Antibody Fv designs against a bacterial helix-turn-helix protein

The binder covers a surface on a bacterial helix-turn-helix domain-containing protein that takes in one helix, the loop and strands after it, and a short helix and tail at the C-terminus. All structures and outcomes here are computed, and none has been measured.

Target: MTEHTQNTIQTKKALTVNEASEYTGIGRNNLRKLITWQKIPVIRIGNKILIRSEVLDQFLKKNEGHNLKNKYEVIAV

Starting Fv: VH: EVQLVQSGPELKKPGASVKVSCKASGYTFTTYEINWVRQAPGQGLEWMGWINTNFGDTTYADDFKGRFVFSLDTSVSTAYLQISSLKAEDTAVYYCERRNNVVNWGQGTLVTVSS VL: DIQVTQSPSSLSASVGDRVTITCITSTDVNSLLNWYQQKPGKVPKLLISGKNTLQPGVPSRFSGSGSGTDFTLTISSLQPEDVATYYCLQLKDETATFGQGTKVEIK

In silico complex, binder last:
Amino acid sequence: MTEHTQNTIQTKKALTVNEASEYTGIGRNNLRKLITWQKIPVIRIGNKILIRSEVLDQFLKKNEGHNLKNKYEVIAV
Amino acid sequence: EVQLVQSGPELKKPGASVKVSCKASGYTFTTYEINWVRQAPGQGLEWMGWINTNFGDTTYADDFKGRFVFSLDTSVSTAYLQISSLKAEDTAVYYCERRNNVVNWGQGTLVTVSS
Amino acid sequence: DIQVTQSPSSLSASVGDRVTITCITSTDVNSLLNWYQQKPGKVPKLLISGKNTLQPGVPSRFSGSGSGTDFTLTISSLQPEDVATYYCLQLKDETATFGQGTKVEIK
Repeated sequence: MTEHTQNTIQTKKALTVNEASEYTGIGRNNLRKLITWQKIPVIRIGNKILIRSEVLDQFLKKNEGHNLKNKYEVIAV
Repeated sequence: EVQLVQSGPELKKPGASVKVSCKASGYTFTTYEINWVRQAPGQGLEWMGWINTNFGDTTYADDFKGRFVFSLDTSVSTAYLQISSLKAEDTAVYYCERRNNVVNWGQGTLVTVSS
Repeated sequence: DIQVTQSPSSLSASVGDRVTITCITSTDVNSLLNWYQQKPGKVPKLLISGKNTLQPGVPSRFSGSGSGTDFTLTISSLQPEDVATYYCLQLKDETATFGQGTKVEIK
């Protein structure tokens, strides 16, 4: 085991919906619903949607104990 | 301070159309959904539906599919309710409500439909 | 559509009385039920969200309870300023339904 860990200098700050799904464990369809419900803010580049990793971290923390399939149970970030 | 300021009262004849406005301030308009709620004189509250203020997607309650249309002008942070082919039973106060983590109401707009 | 039956439609009680208002939903709403207060001539005000979460600035004499399909708003000691119509609102899924309202008066 090496004693130093090389941290990636570039941390991916903005994720596609697919990447956000892998990052959070939330299914792509549920993420798209959460975006449609205005629970997760996004950055738009034309037709492309990006989600900041920090926003996803805050979202997960705020929603511990909440059912993300129920629109009004989800706490928006 | 968050405010939703609605347009003034309307007096219309049956068959006309009306467009109620709901101007938002004190927050980023495109981050909170806008719901519309109706209250006929002396009656209870009726949820009409909501609009996504970022993408414009709408959901209408069953009784409000048809003559009722939600729309937006995000350049002026304003949501609209348009009612076409007005009927006497459309006489009511119409509220806009922003809803997400917190709930704020507009002051209501009285629409009166009479011959 | 989820039906909501609110009872009673009206009640009259004395200052200091315990007041109970009930909403019954046609299906389990996963505790997604809010309570609103509308004083005469005023816009509605959210009192309780998620069946039992008291909103900031709402007096502690208001409380909510229930589960499944049966939900209750309780005013432990009715005050003159509580004269209003109270509504429940179910919020399961992407639609919503108000109860018919309960008018509360002081006698």

Numbering is sequential along each chain. Binder residues are marked VH or VL, and unmarked residues are the target's. Each candidate is built from and compared with the working design, the best so far.

The first candidate pairs VH N100Q with VL D93E. VH N100 hydrogen-bonds to K39 and the Q38 backbone, while VL D93 grazes K71 and Y72. Predicted binding is essentially unchanged, and the starting design stays. The longer glutamine keeps those bonds and reaches the W37 backbone, but VH F55 loses I35, which may offset the addition.

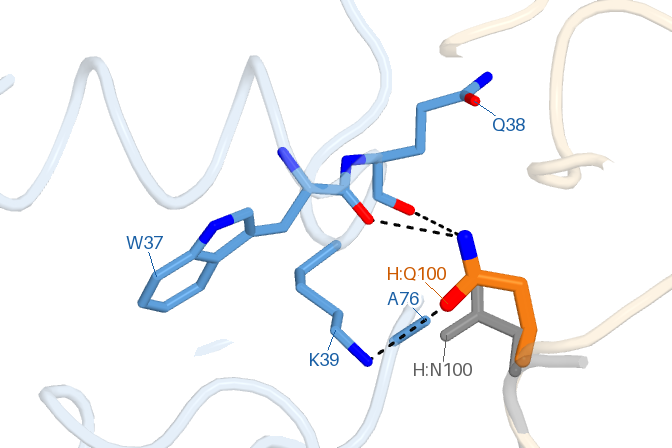
VH N100Q beside target W37, Q38, K39 and A76, with the old side chain gray, the new one orange and target residues blue. Only one of the repeated predictions is pictured each time, with dashes for its possible hydrogen bonds; the text follows the consensus of the predictions, so the two can differ.

VL V29I and VL D93G change a residue with no steady target contact and one at the edge of K71 and Y72. The result is a predicted gain, and this becomes the working design. Neither new residue adds a contact. VL L32 trades N70 for Y72, while VH E33 and VH R99 lose their contacts with Y72. The contacts do not explain the gain.

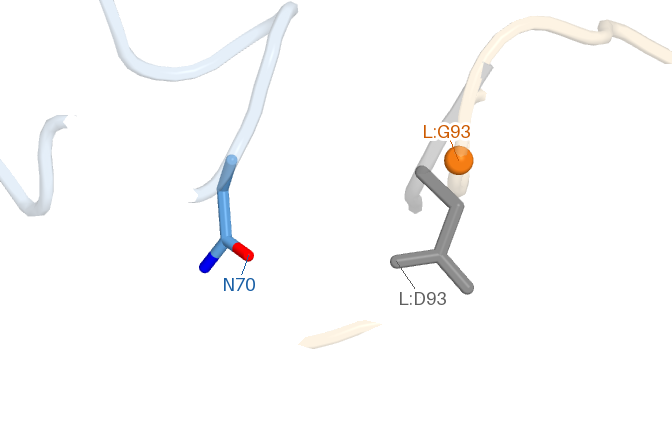
VL D93G, shown with target N70.

Next come VH T31R, VL L32G and VL T95I. VH T31 only brushes Q38, VL L32 lies against Y72 and E73, and VL T95 skims Y72. Another predicted gain follows, and all three are kept. The arginine rests on P41 and hydrogen-bonds to the V77 backbone, while the glycine gives up contact and the isoleucine stays peripheral. Arginine's reach toward the target's tail is a plausible cause, though it is not tested alone.

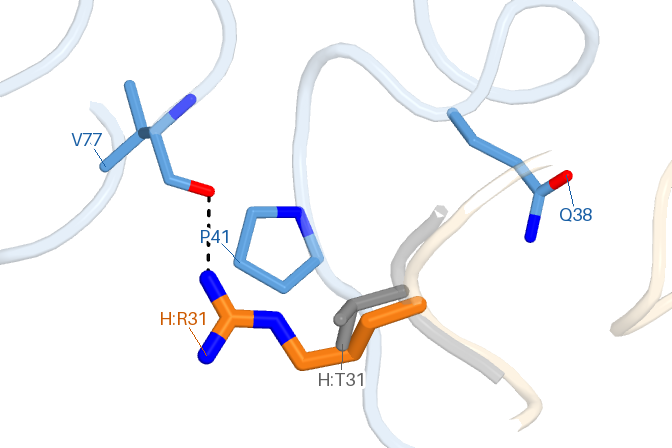
VH T31R with target Q38, P41 and V77.

VH Y32F, VH E33D and VH N52V alter residues around Q38. VH Y32 grazes it, VH E33 bonds to it through the backbone and forms a salt bridge with K71, and VH N52 leans on it while hydrogen-bonding to the T36 backbone. The predicted loss is large, with no reliable binding pose. Aspartate may be too short for K71, and valine's side chain cannot hydrogen-bond.

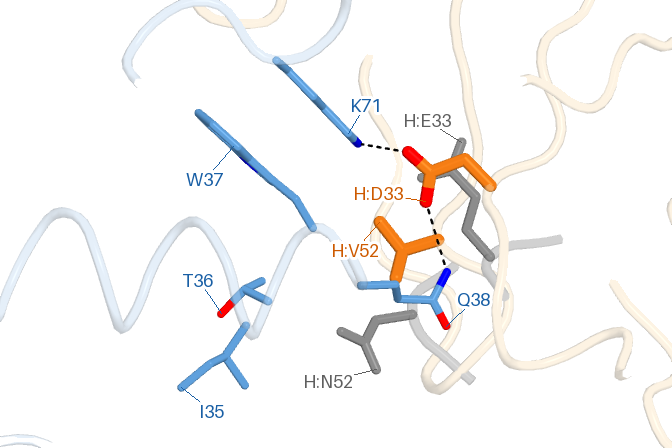
VH E33D and VH N52V with target I35, T36, W37, Q38 and K71.

In VH T53L with VH N101F, the threonine hydrogen-bonds to Q38 through backbone and side chain, and the asparagine lightly touches I75 and A76. This brings a large predicted loss, and the Fv cannot be placed confidently. Leucine lacks the hydroxyl that suits Q38's amide, and phenylalanine may crowd the tail.

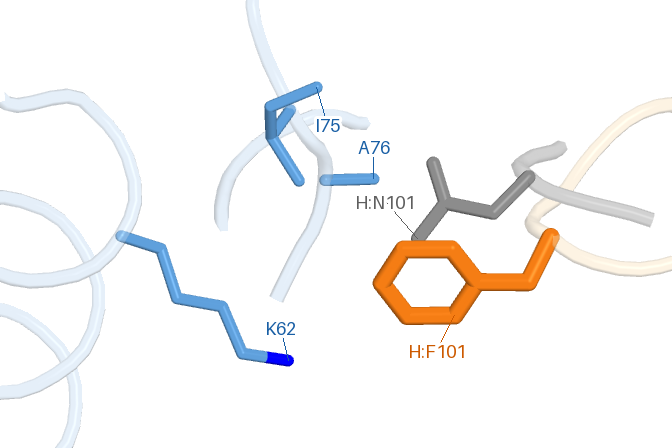
VH N101F overlaid on the earlier design's pose, with target K62, I75 and A76.

Another candidate combines VH R31S, VH N52R and VL E94R. The old residues contact P41 and V77, T36 and Q38, and W37, respectively. It suffers a large predicted loss and has no dependable pose. Serine lacks arginine's reach, and the added positive charges may sit poorly on a face bearing K33 and K71.

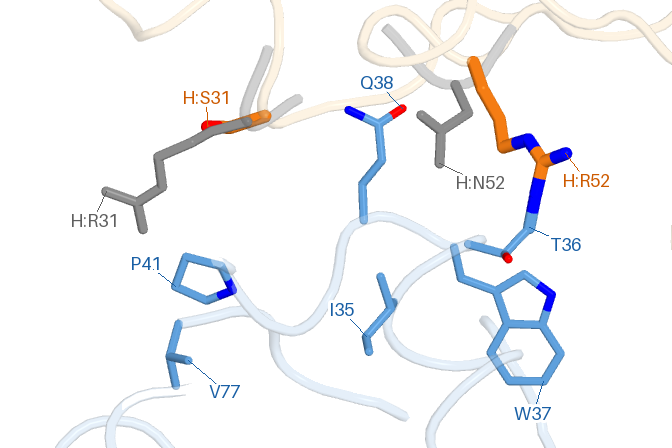
VH N52R and VH R31S with target I35, T36, W37, Q38, P41 and V77.

VH N52D, VH F55M and VL G93L replace the asparagine bonded to T36, the ring nestled against V42, R44 and I49, and a glycine near K71 and Y72. Again the predicted loss is large and the pose unresolved. Aspartate normally cannot donate a hydrogen bond to a backbone carbonyl, and flexible methionine may fill the ring's site poorly.

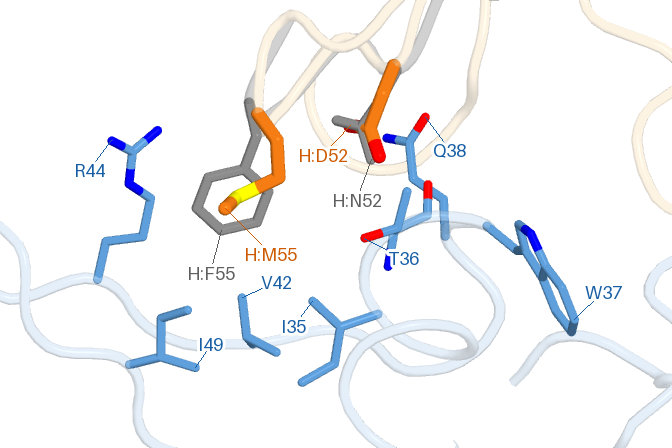
VH N52D and VH F55M overlaid on the earlier design's pose, with target I35, T36, Q38, V42, R44 and I49.

VH D57I changes a residue resting on T36, and VL N30D one that skims N70 and E73. Together they give a predicted gain and enter the working design. Isoleucine still lies on T36, and aspartate now sits against N70. A nonpolar side chain may suit T36's methyl group better than a charge does, but either substitution could be responsible.

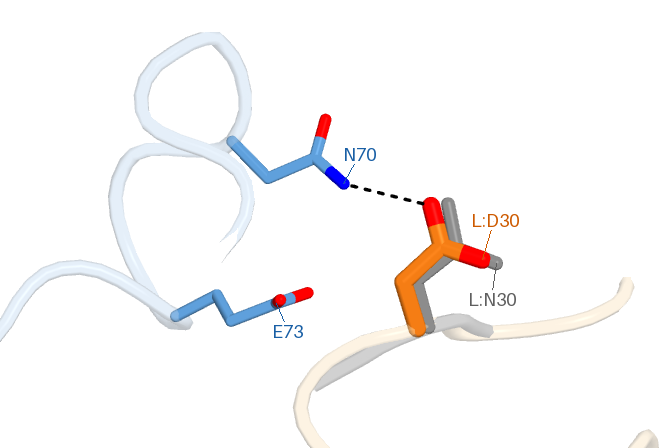
VL N30D with target N70 and E73.

VH W50Q, VH F55Q and VL L91V act on three hydrophobic contacts. VH W50 covers T36, W37 and K71, VH F55 meets I35, V42, R44 and I49, and VL L91 lies on Y72. A large predicted loss results, and the pose shifts. VH Q50 hydrogen-bonds to K71, VH Q55 keeps only R44, and VL V91 stays on Y72. Contacts that VH R99 and VH N101 gain near the C-terminus apparently cannot replace the lost aromatic packing.

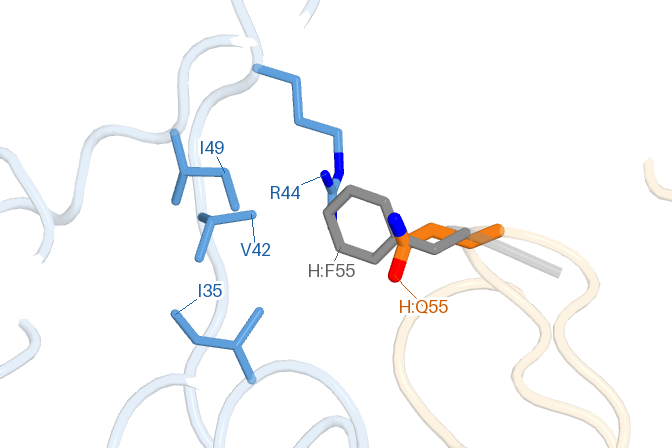
VH F55Q with target I35, V42, R44 and I49.

The next pair is VH N101V and VL E94Y. In the working design, VH N101 hydrogen-bonds to the A76 backbone, while VL E94 forms a salt bridge with K33 and hydrogen-bonds to W37 and Y72. The candidate shows a large predicted loss and settles into no trustworthy pose. Valine lacks the amide and tyrosine the charge, so both probably weaken polar anchors.

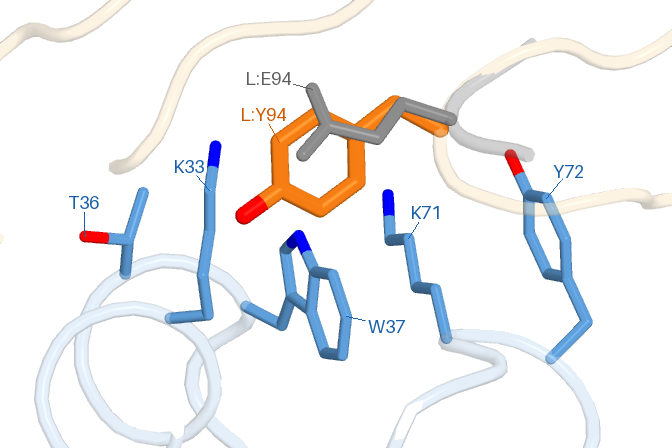
VL E94Y overlaid on the earlier design's pose, with target K33, T36, W37, K71 and Y72.

VH R31Q and VL I95M replace the arginine on P41 and V77 and an isoleucine whose backbone now bonds to Y72. The predicted loss is large. Glutamine merely brushes Q38, methionine loses the Y72 bond, and the salt bridge from VL E94 to K33 disappears. This supports a role for arginine's reach, although the disturbance in CDR-L3 could matter as much.

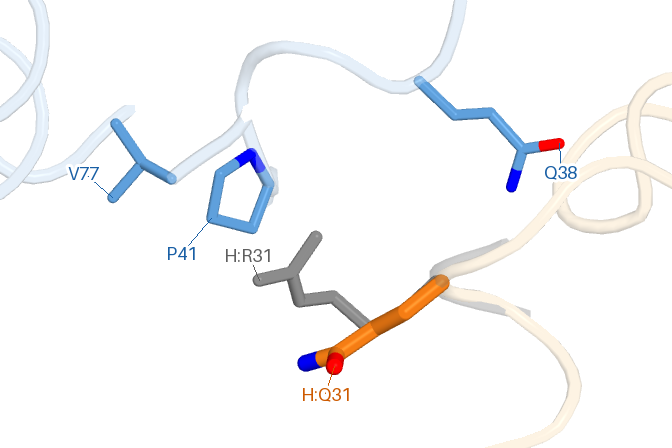
VH R31Q with target Q38, P41 and V77.

VL K92R and VL G93E involve residues that barely reach Y72 and, for the glycine, K71. The outcome is a predicted loss, though the contacts are unchanged and offer no explanation. Glycine may allow a favorable loop shape, which would fit the earlier gain that included VL D93G.

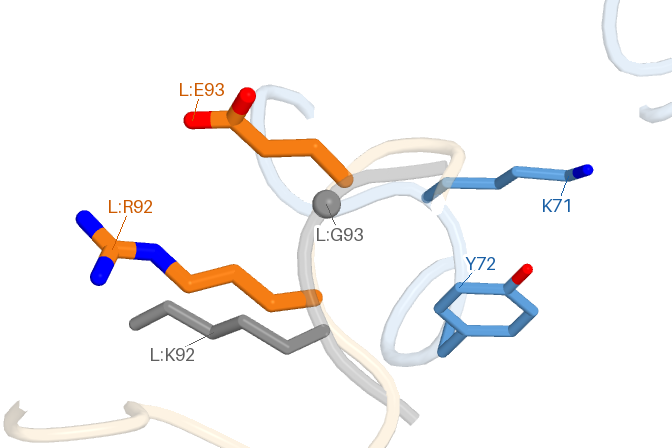
VL G93E and VL K92R with target K71 and Y72.

VH Y32R, VH T53I and VL L91Y change a residue at the margin of Q38, the threonine bonded to Q38, and the leucine on Y72. They produce a large predicted loss, leaving the binding mode uncertain. Isoleucine, like leucine before it, removes the VH T53 hydroxyl, and tyrosine may be too bulky beside Y72.

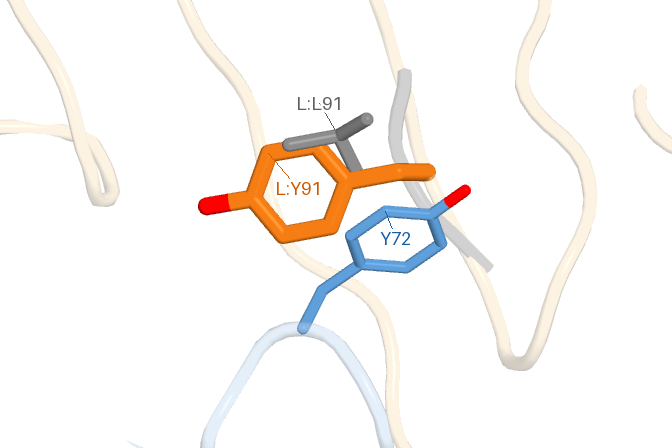
VL L91Y overlaid on the earlier design's pose, with target Y72.

In VH W50Y, VH I51R and VL S31Y, the tryptophan spans T36, W37 and K71, the isoleucine grazes Q38, and the serine rests on Y72 and E73. This is a predicted loss. VH Y50 hydrogen-bonds to K71 but gives up the packing, VH R51 makes no steady contact, and VL Y31 keeps the serine's partners. As with glutamine, a bond to K71 seems a poor exchange for the broad indole ring.

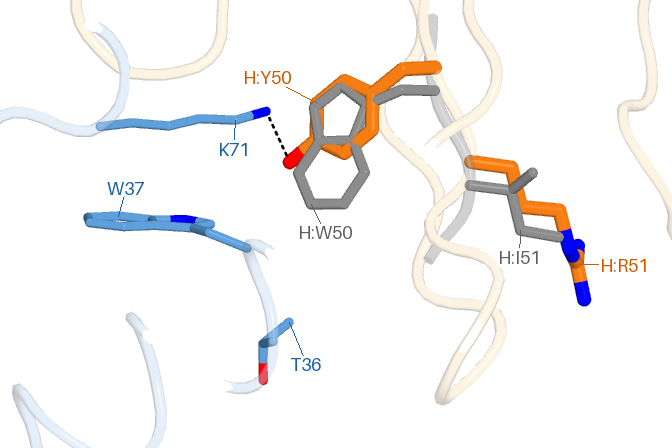
VH W50Y and VH I51R with target T36, W37 and K71.

VH N52R returns with VL I95T, replacing the asparagine at T36 and Q38 and the isoleucine bonded to Y72. The pair incurs a large predicted loss. Arginine keeps the asparagine's contacts, but threonine loses Y72, and nearby VH E33, VH N54 and VH I57 lose contacts with Q38, R44 and T36, respectively. The larger side chain may displace its neighbors.

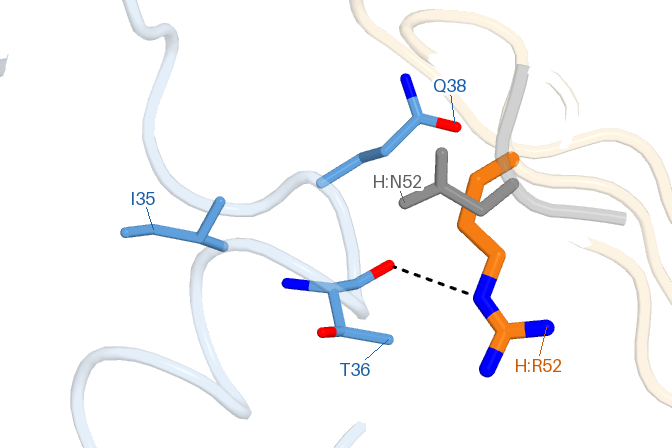
VH N52R with target I35, T36 and Q38.

VH N101V is next paired with VL L91I, at residues touching A76 and Y72, respectively. A large predicted loss follows. Valine leaves the tail and VH N100 loses its bond to K39. Isoleucine stays on Y72, which gains bonds from VL N34 and VL G50. The weakened hold of CDR-H3 is the likelier cause.

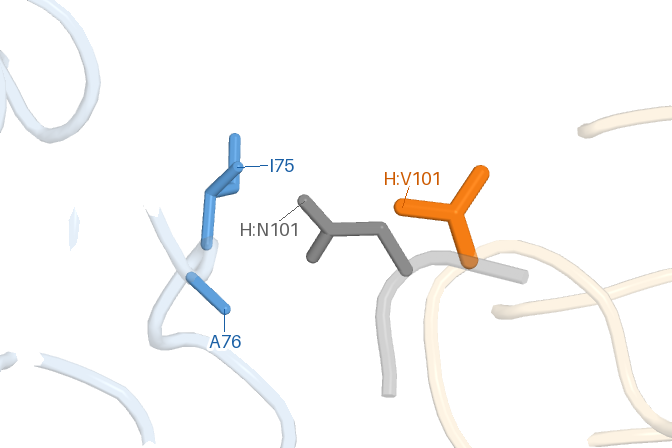
VH N101V with target I75 and A76.

VH F55Y and VL L91Q add polarity to the ring against I35, V42, R44 and I49 and to the side chain on Y72. The predicted loss is large. Glutamine keeps Y72, but tyrosine retains only R44, suggesting that this largely nonpolar patch cannot accommodate a hydroxyl.

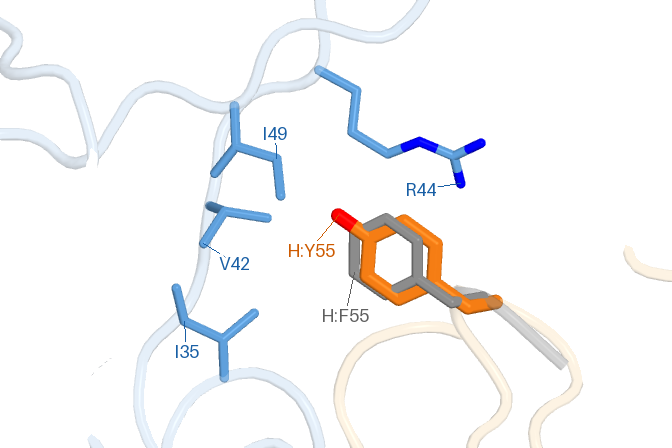
VH F55Y with target I35, V42, R44 and I49.

VH E33L, VH N52D and VL E94S replace the glutamate paired with K71, the asparagine bonded to T36, and the glutamate paired with K33. The result is a large predicted loss with no credible pose. Removing both charged partners of the lysines probably contributes, as may the loss of asparagine's hydrogen-bond donor.

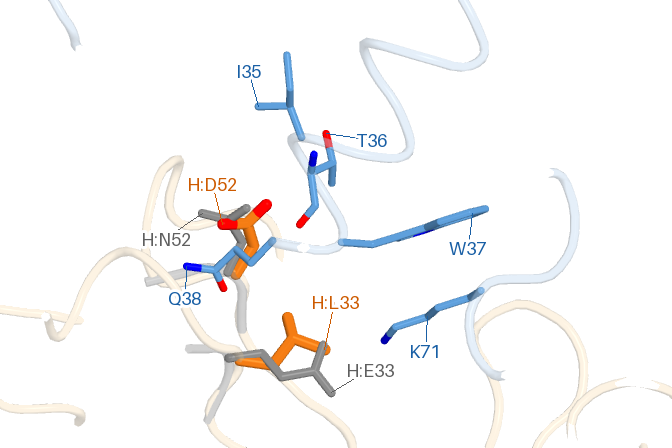
VH N52D and VH E33L overlaid on the earlier design's pose, with target I35, T36, W37, Q38 and K71.

The best design carries VH T31R and D57I with VL V29I, N30D, L32G, D93G and T95I. It shows a large predicted gain over the start, and its interface is modelled confidently.

Final Fv: VH: EVQLVQSGPELKKPGASVKVSCKASGYTFTRYEINWVRQAPGQGLEWMGWINTNFGITTYADDFKGRFVFSLDTSVSTAYLQISSLKAEDTAVYYCERRNNVVNWGQGTLVTVSS VL: DIQVTQSPSSLSASVGDRVTITCITSTDIDSGLNWYQQKPGKVPKLLISGKNTLQPGVPSRFSGSGSGTDFTLTISSLQPEDVATYYCLQLKGEIATFGQGTKVEIK

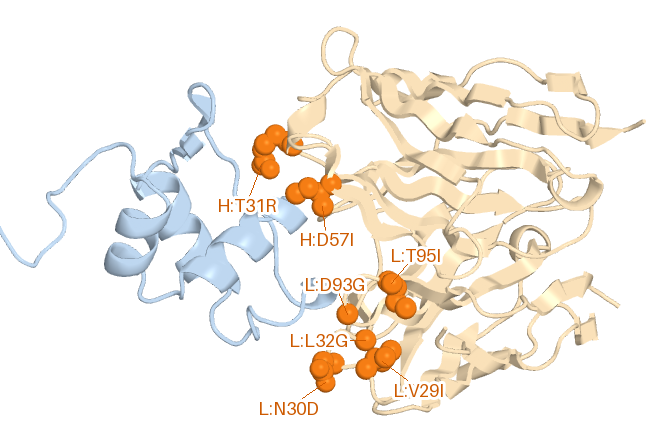
The final complex, with the target pale blue, the binder pale orange and side chains that differ from the start as orange spheres.

Because every candidate combines substitutions, preferences at single positions remain inferences. The predictions favor an aromatic core: VH W50 over T36, W37 and K71, and VH F55 against I35, V42, R44 and I49, with a medium-sized leucine at VL 91 on Y72. They favor glutamates at VH 33 and VL 94 to meet K71 and K33, and small polar side chains at VH N52, VH T53 and VH N101 for the T36 backbone, Q38 and the A76 backbone. Either amide appears acceptable at VH 100. At the rim, they favor arginine at VH 31 reaching P41 and V77, isoleucine at VH 57 and VL 95, aspartate at VL 30 and glycine at VL 93. They argue against adding polarity to the aromatic core, shortening or neutralizing the glutamates, and replacing the small hydrogen-bonding residues with hydrophobic or charged ones.